# Designing a nanobody against a Pelotomaculum helicase-domain protein

The starting design is a 121-residue nanobody with no well-defined position on its target, the ERCC3/RAD25/XPB helicase C-terminal domain-containing protein from Pelotomaculum. All structures and effects on binding described here are computed predictions, not measurements.

Target sequence, possibly a single domain of the protein: MARADGKGNLVFALIGPKWYEILPRTLERLGFQIPVTCYEIKVPLEGVDKEKYENERNWRKLRRIAAGNKRKKSILSHLLAAFWTKKVIIVSYYRNLAEEAGNEHQIPVIAKAVVCQYLQQLLDDFNQGKITRLIGTSAIEKLPVENCEIMIALSYQQGSKREEYLRLGKIIKNNRRVNRGFLYSLVSAKSIEEEDYSKRRRWLINYGYRYRILSVEELLEGDITDEAD

Starting nanobody: QVQLQESGGGLVQAGGSLRLSCAASGRTDSIFAMGWFRQAPGTEREFVAAILWSGGTTYYADSVKGRFTISIDKAKNTVYLQMNSLKPEDTAVYYCAAMGPQLPGGGEDYWGQGTQVTVSS

Modelled complex:
Amino acid sequence: MARADGKGNLVFALIGPKWYEILPRTLERLGFQIPVTCYEIKVPLEGVDKEKYENERNWRKLRRIAAGNKRKKSILSHLLAAFWTKKVIIVSYYRNLAEEAGNEHQIPVIAKAVVCQYLQQLLDDFNQGKITRLIGTSAIEKLPVENCEIMIALSYQQGSKREEYLRLGKIIKNNRRVNRGFLYSLVSAKSIEEEDYSKRRRWLINYGYRYRILSVEELLEGDITDEAD
Amino acid sequence: QVQLQESGGGLVQAGGSLRLSCAASGRTDSIFAMGWFRQAPGTEREFVAAILWSGGTTYYADSVKGRFTISIDKAKNTVYLQMNSLKPEDTAVYYCAAMGPQLPGGGEDYWGQGTQVTVSS
Repeated sequence: MARADGKGNLVFALIGPKWYEILPRTLERLGFQIPVTCYEIKVPLEGVDKEKYENERNWRKLRRIAAGNKRKKSILSHLLAAFWTKKVIIVSYYRNLAEEAGNEHQIPVIAKAVVCQYLQQLLDDFNQGKITRLIGTSAIEKLPVENCEIMIALSYQQGSKREEYLRLGKIIKNNRRVNRGFLYSLVSAKSIEEEDYSKRRRWLINYGYRYRILSVEELLEGDITDEAD
Repeated sequence: QVQLQESGGGLVQAGGSLRLSCAASGRTDSIFAMGWFRQAPGTEREFVAAILWSGGTTYYADSVKGRFTISIDKAKNTVYLQMNSLKPEDTAVYYCAAMGPQLPGGGEDYWGQGTQVTVSS
């Protein structure tokens, strides 16, 4: 079937699982074993959020509406429960969304990279495993956070290739029990976030990260930690 | 401070059922979620099931989906794990857990002392 040239996102989604399965074997054969698996979760815009999105034309406001997709809240709750015993960092480009999640889930929020006694105690506690949850804006990427097992991105974080490596470098460093970490990106379906994430997806796949696109239904029905090998 | 007390463990034949209970006391108004974990000898503690305190949303490990059901009675501050179609590989010490806020100086996750479940062939 020939595809219209302007529908690259549709074609990519249809072959995503197939593309994902082939890539890890290719990278192993070339000697690149990548320690991070990336899941992109397609989250529908519904109700008021969908109406607001369809009636907006300003691209900055569209990004904010998509990032604030309320359906993402239930997905975040699901992931936090599934990863109860894991060290998790949640990231949001928008400070207000980070603070909302922190209040809802009783997790400390790091919105500024200004070191003080309180921030230093949080970092020490997380790095020692005394606390297992942190929420941050992009400011957390500049901080010495170590041994994160799961990262959950609530919104797109635009950045260079170097910034992507720094962000992912927080996921796994010397984890002797597990040689891979997991990045879950919550992407509002049929929104500007899909275009933004397609660029990020390309970079991640090109550097050998295992990448899989899931619907909400697939996420909720699947064992997110029981994937074969 | 939250205190957790499990009950309901025991010995059962394969294919049988057990119901575990976990009563929470103390500062239960800070609980975000409750759940069950298990640990067999020589293995790491593994997640079994969890339930969100306010919304009632449930989560299950793949190995127990369709066989185990977690539920909550807020009036009694008690979470239950109904375990059906039990298998010998379900044999473990089952721990109740409650998730609280993540505060400097250590998180406020709480654990019970565990209850033994043994499933014979």

Residues are numbered sequentially along each chain, without an antibody numbering scheme. Each step makes substitutions in the best design so far and is judged against it.

Step 1. M34L in CDR1 and G106M in CDR3 together are predicted to weaken binding. One puts a branched side chain at position 34, and the other adds bulk at a flexible glycine. Neither design docks reliably, so contacts cannot explain the loss. Both substitutions are dropped.

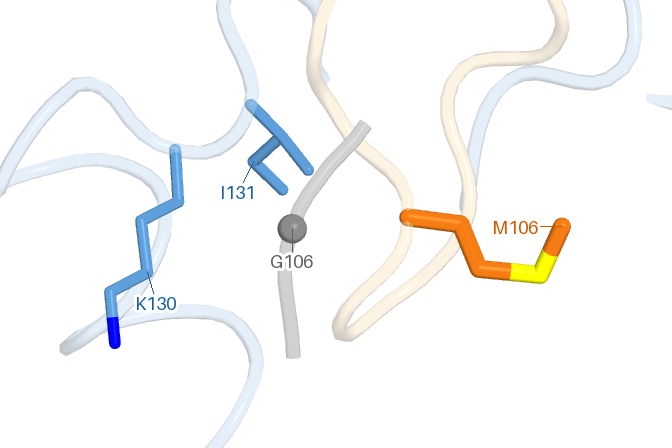
G106M near target Lys130 and Ile131, with the old side chain in gray, the new one in orange and target residues in blue. Only one of the repeated predictions is pictured each time, with dashes for its possible hydrogen bonds; only those that persist from model to model count as bonds in the text.

Step 2. Consider F32W and G35R in CDR1, with G107R in CDR3: the set lowers predicted affinity. It enlarges an aromatic ring and replaces two glycines with long, positive side chains. The binder still finds no settled position, and no single change can be blamed. The starting design stays.

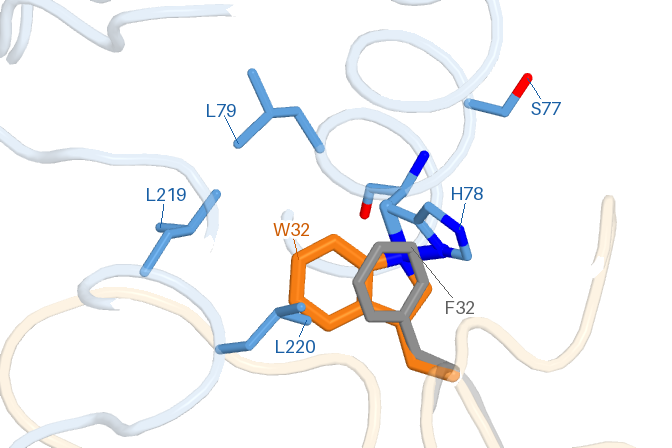
F32W, with the old binder overlaid on the new pose, beside target Ser77, His78, Leu79, Leu219 and Leu220.

Step 3. With A97I in place, the target is expected to be engaged less well. Isoleucine needs more room than alanine and may crowd the base of CDR3, but there is no dependable interface to inspect. Binder Ala97 stays.

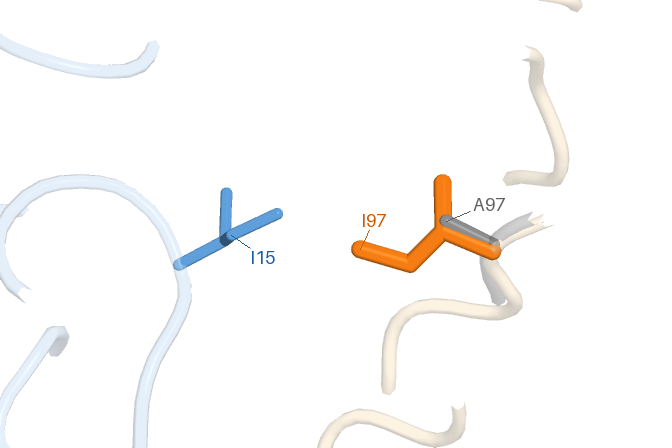
A97I near target Ile15, with the old binder overlaid on the new pose.

Step 4. M99K likely disfavors complex formation, according to the prediction. Lysine has a reach similar to methionine's but brings a positive charge into CDR3. Placement is uncertain before and after, so the cause remains open. Binder Met99 stays.

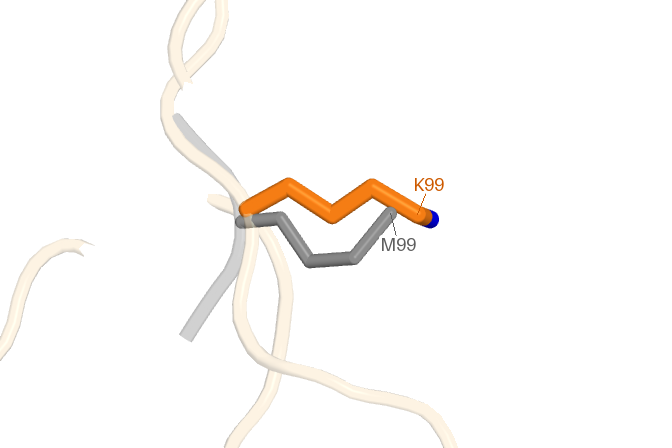
M99K, with the old binder overlaid on the new pose and no target residue close enough to draw.

Step 5. Incorporating L103I is predicted to reduce affinity. The substitution only moves a branch within a hydrophobic CDR3 side chain, and no trustworthy contacts account for its effect. The starting design remains the best so far.

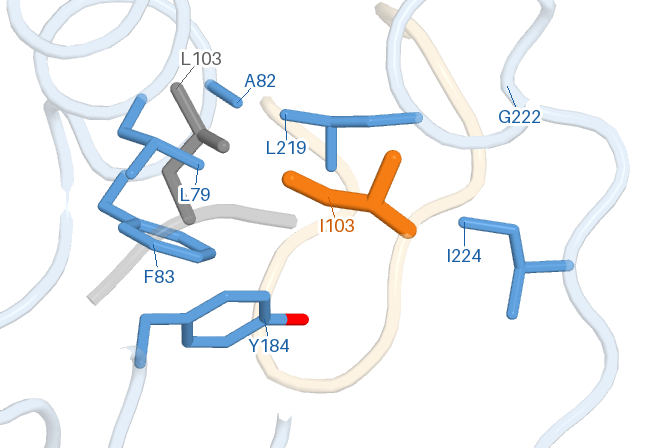
L103I, overlaid in the new pose, among target residues including Leu79, Phe83, Tyr184 and Ile224.

Step 6. For M34V in CDR1 with T58L in CDR2, the predicted outcome is a gain of affinity. The nanobody now takes up a defined position. Its Val34 just grazes target Trp84, and its Leu58 makes no consistent contact, so direct interactions explain little. The pair may instead alter how the loops are presented, although this step cannot separate their effects. Both are carried forward.

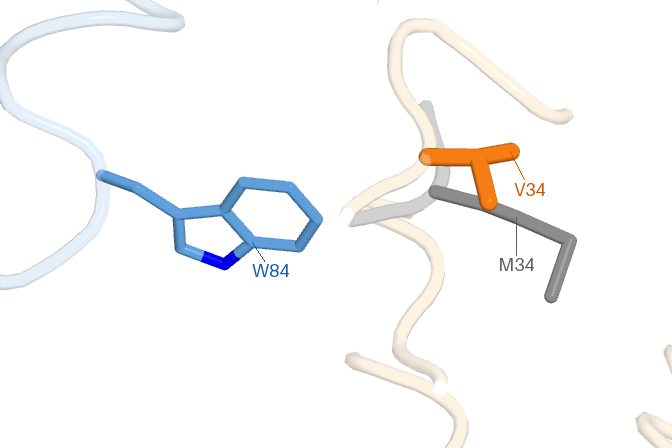
M34V beside target Trp84.

Step 7. Y59G is predicted to weaken binding greatly. In CDR2, binder Tyr59 lies against His78, Ala81 and Ala82 of a target helix. Glycine removes the entire side chain, and the defined pose is lost. The two small alanines plausibly leave a shallow surface that a broad ring covers well. The tyrosine stays.

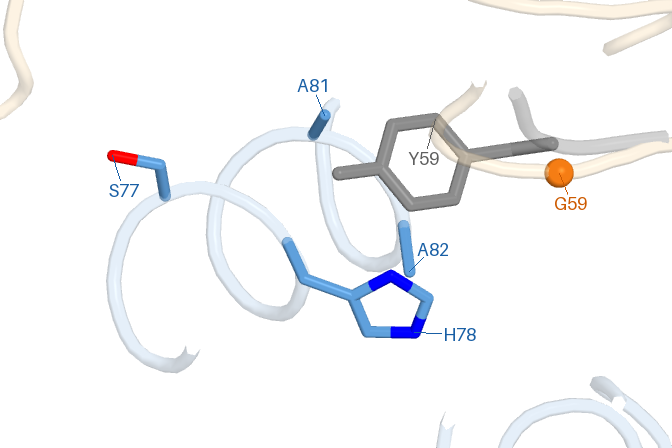
Y59G, overlaid on the earlier pose, with target Ser77, His78, Ala81 and Ala82.

Step 8. Consider M99I: it sharply lowers predicted affinity. Binder Met99 rests against target Trp84 and Arg133, whereas the isoleucine variant cannot be placed reliably. Both side chains are hydrophobic, so that property alone is insufficient. The site may need the reach and flexibility of a longer chain. Methionine is retained.

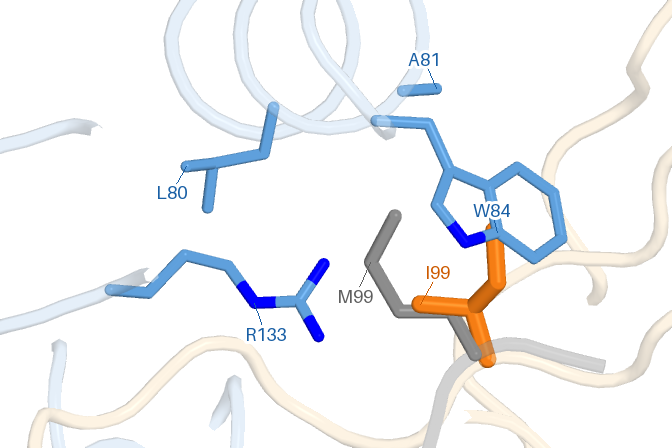
M99I, overlaid on the earlier pose, with target Leu80, Ala81, Trp84 and Arg133.

Step 9. With L103Q in place, the target is predicted to be engaged better. Binder Leu103 only brushes target Asp125 and Ile131, and glutamine keeps these light touches while adding one with target Pro108. A polar amide may suit this loosely contacted spot near an acid better than leucine does. Elsewhere, binder Tyr59 gains a hydrogen bond to target Asp223 and loses its packing against target Ala81. L103Q is carried forward.

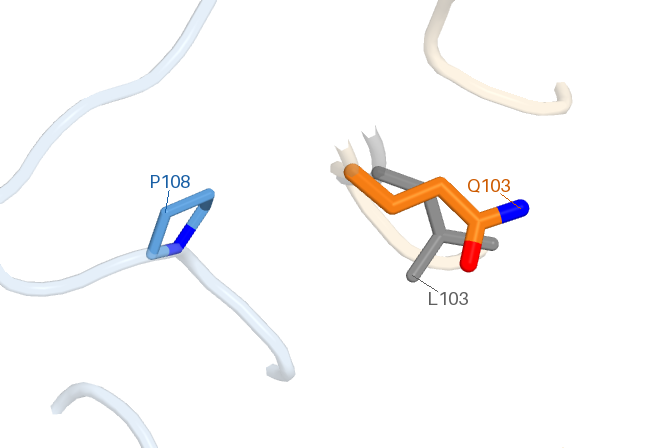
L103Q beside target Pro108.

Step 10. Q102R is expected to strongly disfavor complex formation. Binder Gln102, in CDR3, forms a backbone-to-backbone hydrogen bond with target Gln106. It also nestles against target Pro108, Ile131 and Arg133 and hydrogen-bonds to the backbone of target Thr132 and Arg133. With arginine, no clear pose remains. A longer, positive side chain probably fits this site poorly, especially beside another arginine. Glutamine stays.

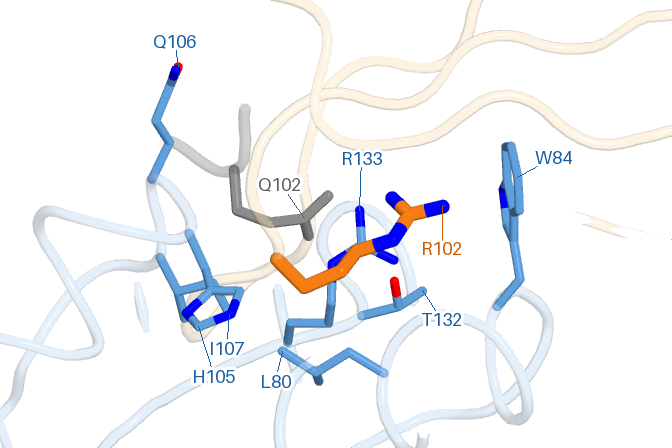
Q102R, overlaid on the earlier pose, with target residues including Trp84, Gln106, Thr132 and Arg133.

Step 11. Incorporating A33G and Y59L is predicted to reduce affinity greatly. Binder Ala33, in CDR1, sits against target Trp84, while binder Tyr59 contacts target His78, Ala82 and Ile224 and hydrogen-bonds to target Asp223. The variant gives up the alanine's methyl group and the tyrosine's ring and hydroxyl, and it no longer docks convincingly. Step 7 makes the tyrosine's loss a plausible cause, but either substitution could be responsible. Neither is kept.

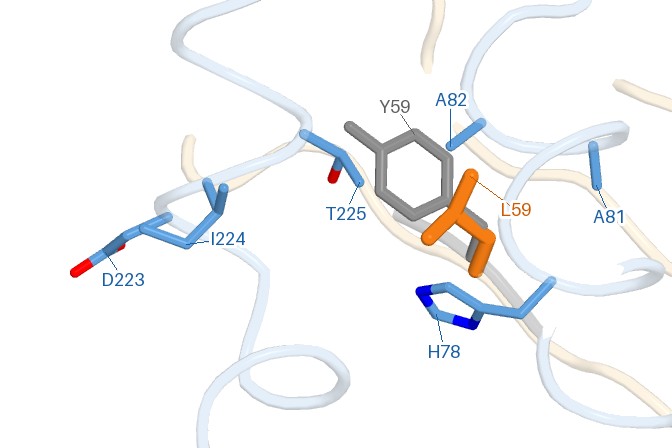
Y59L with target His78, Ala81, Ala82, Asp223, Ile224 and Thr225.

Step 12. For D109E, the computed outcome is a gain of affinity. Binder Asp109, in CDR3, has a hydrogen bond to target Trp84 and a salt bridge with target Arg133, yet the longer glutamate holds no lasting contact. Meanwhile, binder framework residue Phe47 gains packing against target Ala81 and Trp84. Binder Phe32 and Leu52 lose theirs against target Ser77, and binder Tyr59 loses its bond to target Asp223. The new hydrophobic packing may outweigh these losses, which is a reason to judge the whole interface. D109E is carried forward.

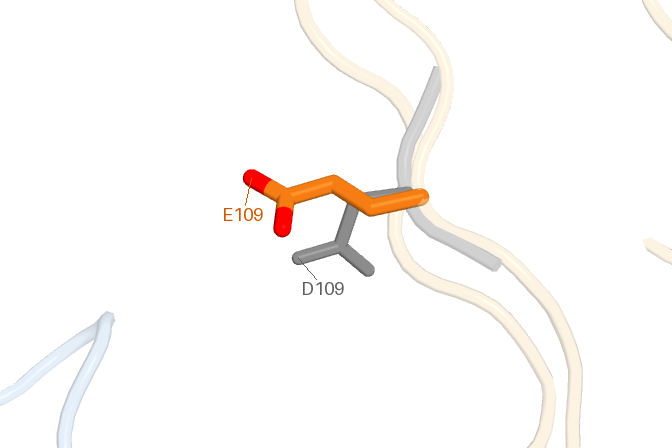
D109E, overlaid in the new pose, with no target residue close enough to draw.

Step 13. T57S is predicted to weaken binding severely. Binder Thr57, in CDR2, hydrogen-bonds to the backbone of target Glu104, whereas serine merely skims target Ser74. Binder Phe47 loses its packing against target Ala81 and Trp84, although binder Leu52 and Tyr59 gain contact with target Ser77 and Ala81, respectively. Since serine keeps the hydroxyl, threonine's methyl branch may be what helps orient the loop. Threonine stays.

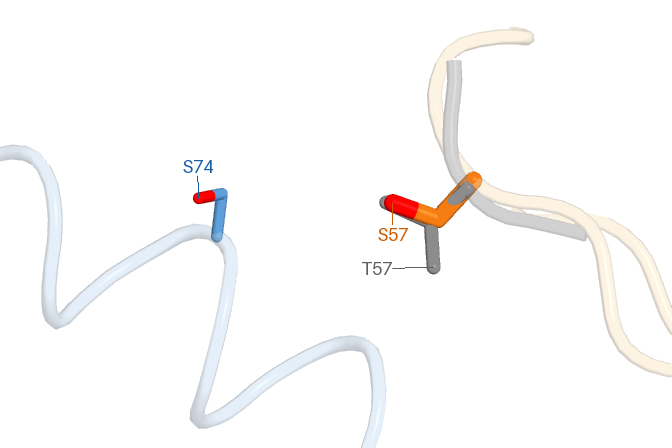
T57S near target Ser74, with the old binder overlaid on the new pose.

Step 14. Consider L58T, a return to the starting residue: it raises predicted affinity. Neither side chain contacts the target consistently, but neighboring binder Tyr59 gains packing against target Leu80 and Ala81. Threonine favors extended backbones and may help position that ring. The result also hints that M34V was the useful half of step 6, though it is never tested alone. L58T is carried forward.

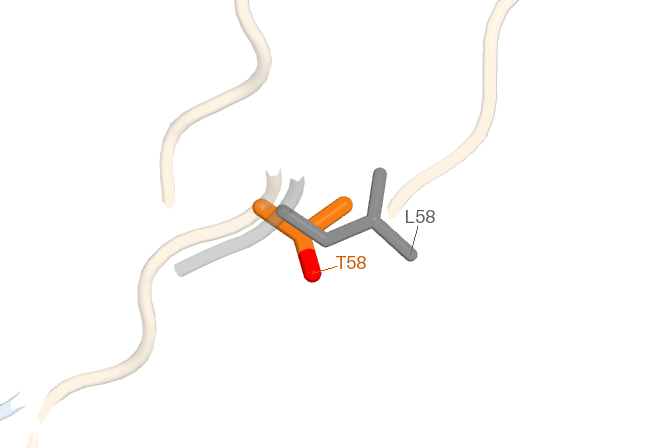
L58T, with no target residue close enough to draw.

Step 15. With M99R in place, the target is predicted to be engaged far worse than by the best design so far. Arginine lies against target Trp84, as methionine does, and adds a hydrogen bond to its backbone, but it brings positive charge close to target Arg133. Binder Asp62 also loses a hydrogen bond to target His78, while binder Gln102 gains packing against target Pro108 and Arg133. In this setting, the repulsion and the lost bond may outweigh the gains. The variant is set aside.

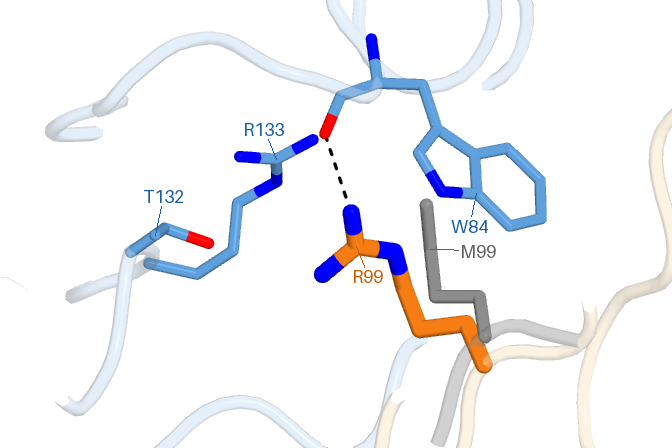
M99R, overlaid in the new pose, with target Trp84, Thr132 and Arg133.

Step 16. G106F likely disfavors complex formation, as modelled. Binder Gly106 lightly touches target Asp125, Lys130 and Ile131. Phenylalanine finds no stable partner, although binder Gln102 gains contact with target Arg133. This stretch of CDR3 may need a small, flexible residue, which would also fit the loss in step 1, where G106M is one of two changes. Glycine stays.

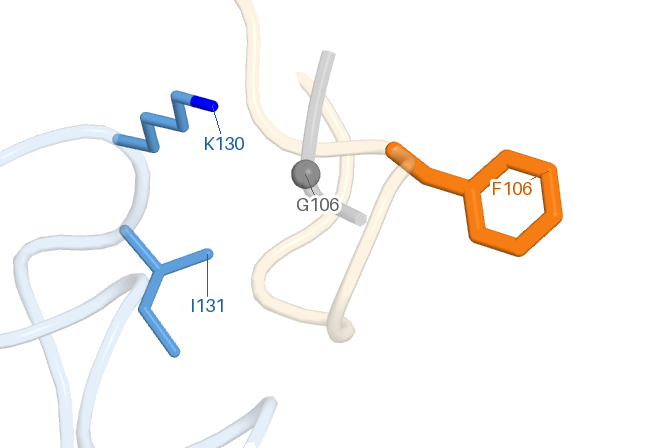
G106F near target Lys130 and Ile131.

Step 17. Incorporating F32Y, S54I and M99R together is predicted to boost affinity. The pose shifts. Where binder Phe32 leans on target Gln106, tyrosine both packs against and hydrogen-bonds to target His105, a partner suited to a polar aromatic side chain. In CDR2, binder Ser54 grazes target Gln106, while isoleucine has no persistent contact. Binder Leu52 moves from target His105 and Gln106 to target Ser77 and Ala81, binder Thr57 settles against that same serine, and binder Phe47 leaves that alanine. Binder Arg99 meets target Trp84 as in step 15 and is still near target Arg133, so that charge pairing is evidently tolerable in some settings. The accompanying substitutions may compensate through the altered pose, but none of the three can be credited alone. All are kept.

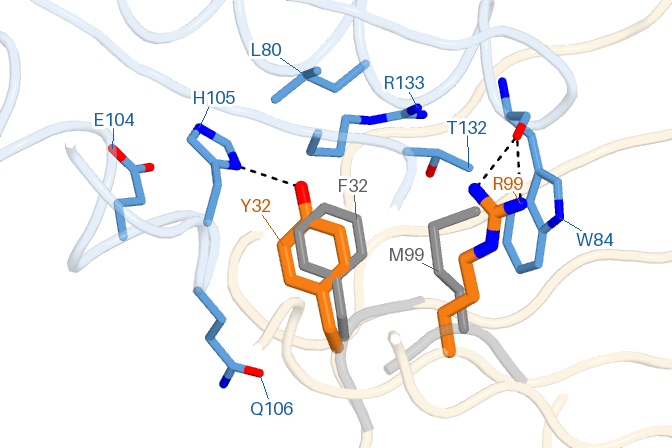
F32Y and M99R, overlaid in the new pose, with target residues including Trp84, His105, Gln106 and Arg133.

The design from step 17 is the best overall. It differs from the start by F32Y, M34V, S54I, M99R, L103Q and D109E, and it is predicted to bind far better, with a confidently modelled interface.

Final nanobody: QVQLQESGGGLVQAGGSLRLSCAASGRTDSIYAVGWFRQAPGTEREFVAAILWIGGTTYYADSVKGRFTISIDKAKNTVYLQMNSLKPEDTAVYYCAARGPQQPGGGEEYWGQGTQVTVSS

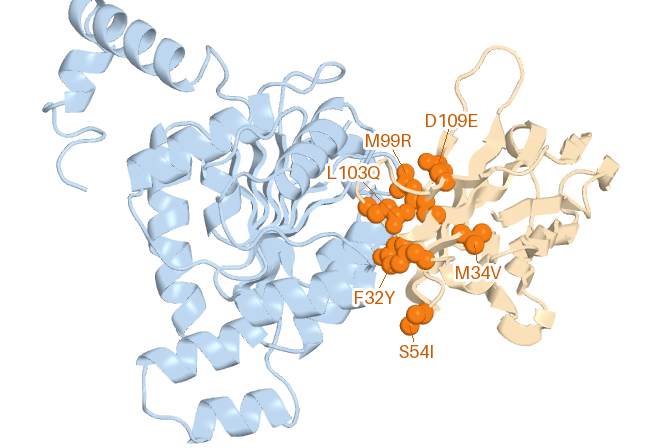
The final complex, with the target in pale blue, the binder in pale orange and side chains that differ from the start as orange spheres.

What does this target want from a binder? The predictions favor nonpolar packing around target Trp84, supplied by binder Ala33 and Ala50, framework Phe37 and Phe47, and a long, flexible side chain at position 99. Methionine serves there, while arginine is favored only in the company of F32Y and S54I. Along the target helix from Ser77 to Ala82, they favor the broad ring of binder Tyr59 and the branched side chain of Thr57, with Leu52 alongside. Binder Tyr32 offers a ring and a hydrogen bond to target His105.

In CDR3, the predictions favor a neutral amide at binder position 102, bonded to the backbone of target Thr132 and Arg133, and glutamine over leucine at 103. Binder Pro101 meets target Gln106, and binder Pro104 covers target Tyr118, Gln121 and Leu122. The backbones of binder Gly105 and Gly107 bond to target Asp125 and Lys130, respectively. Binder Thr58 and Glu109 are preferred despite lacking stable contacts, probably through their effects on other residues.

The predictions argue against removing the binder's ring at 59, trimming threonine to serine at 57, placing isoleucine at 99 or arginine at 102, and adding bulk at 106. They also suggest caution with positive charge near target Arg133, whose effect appears to depend on the rest of the design.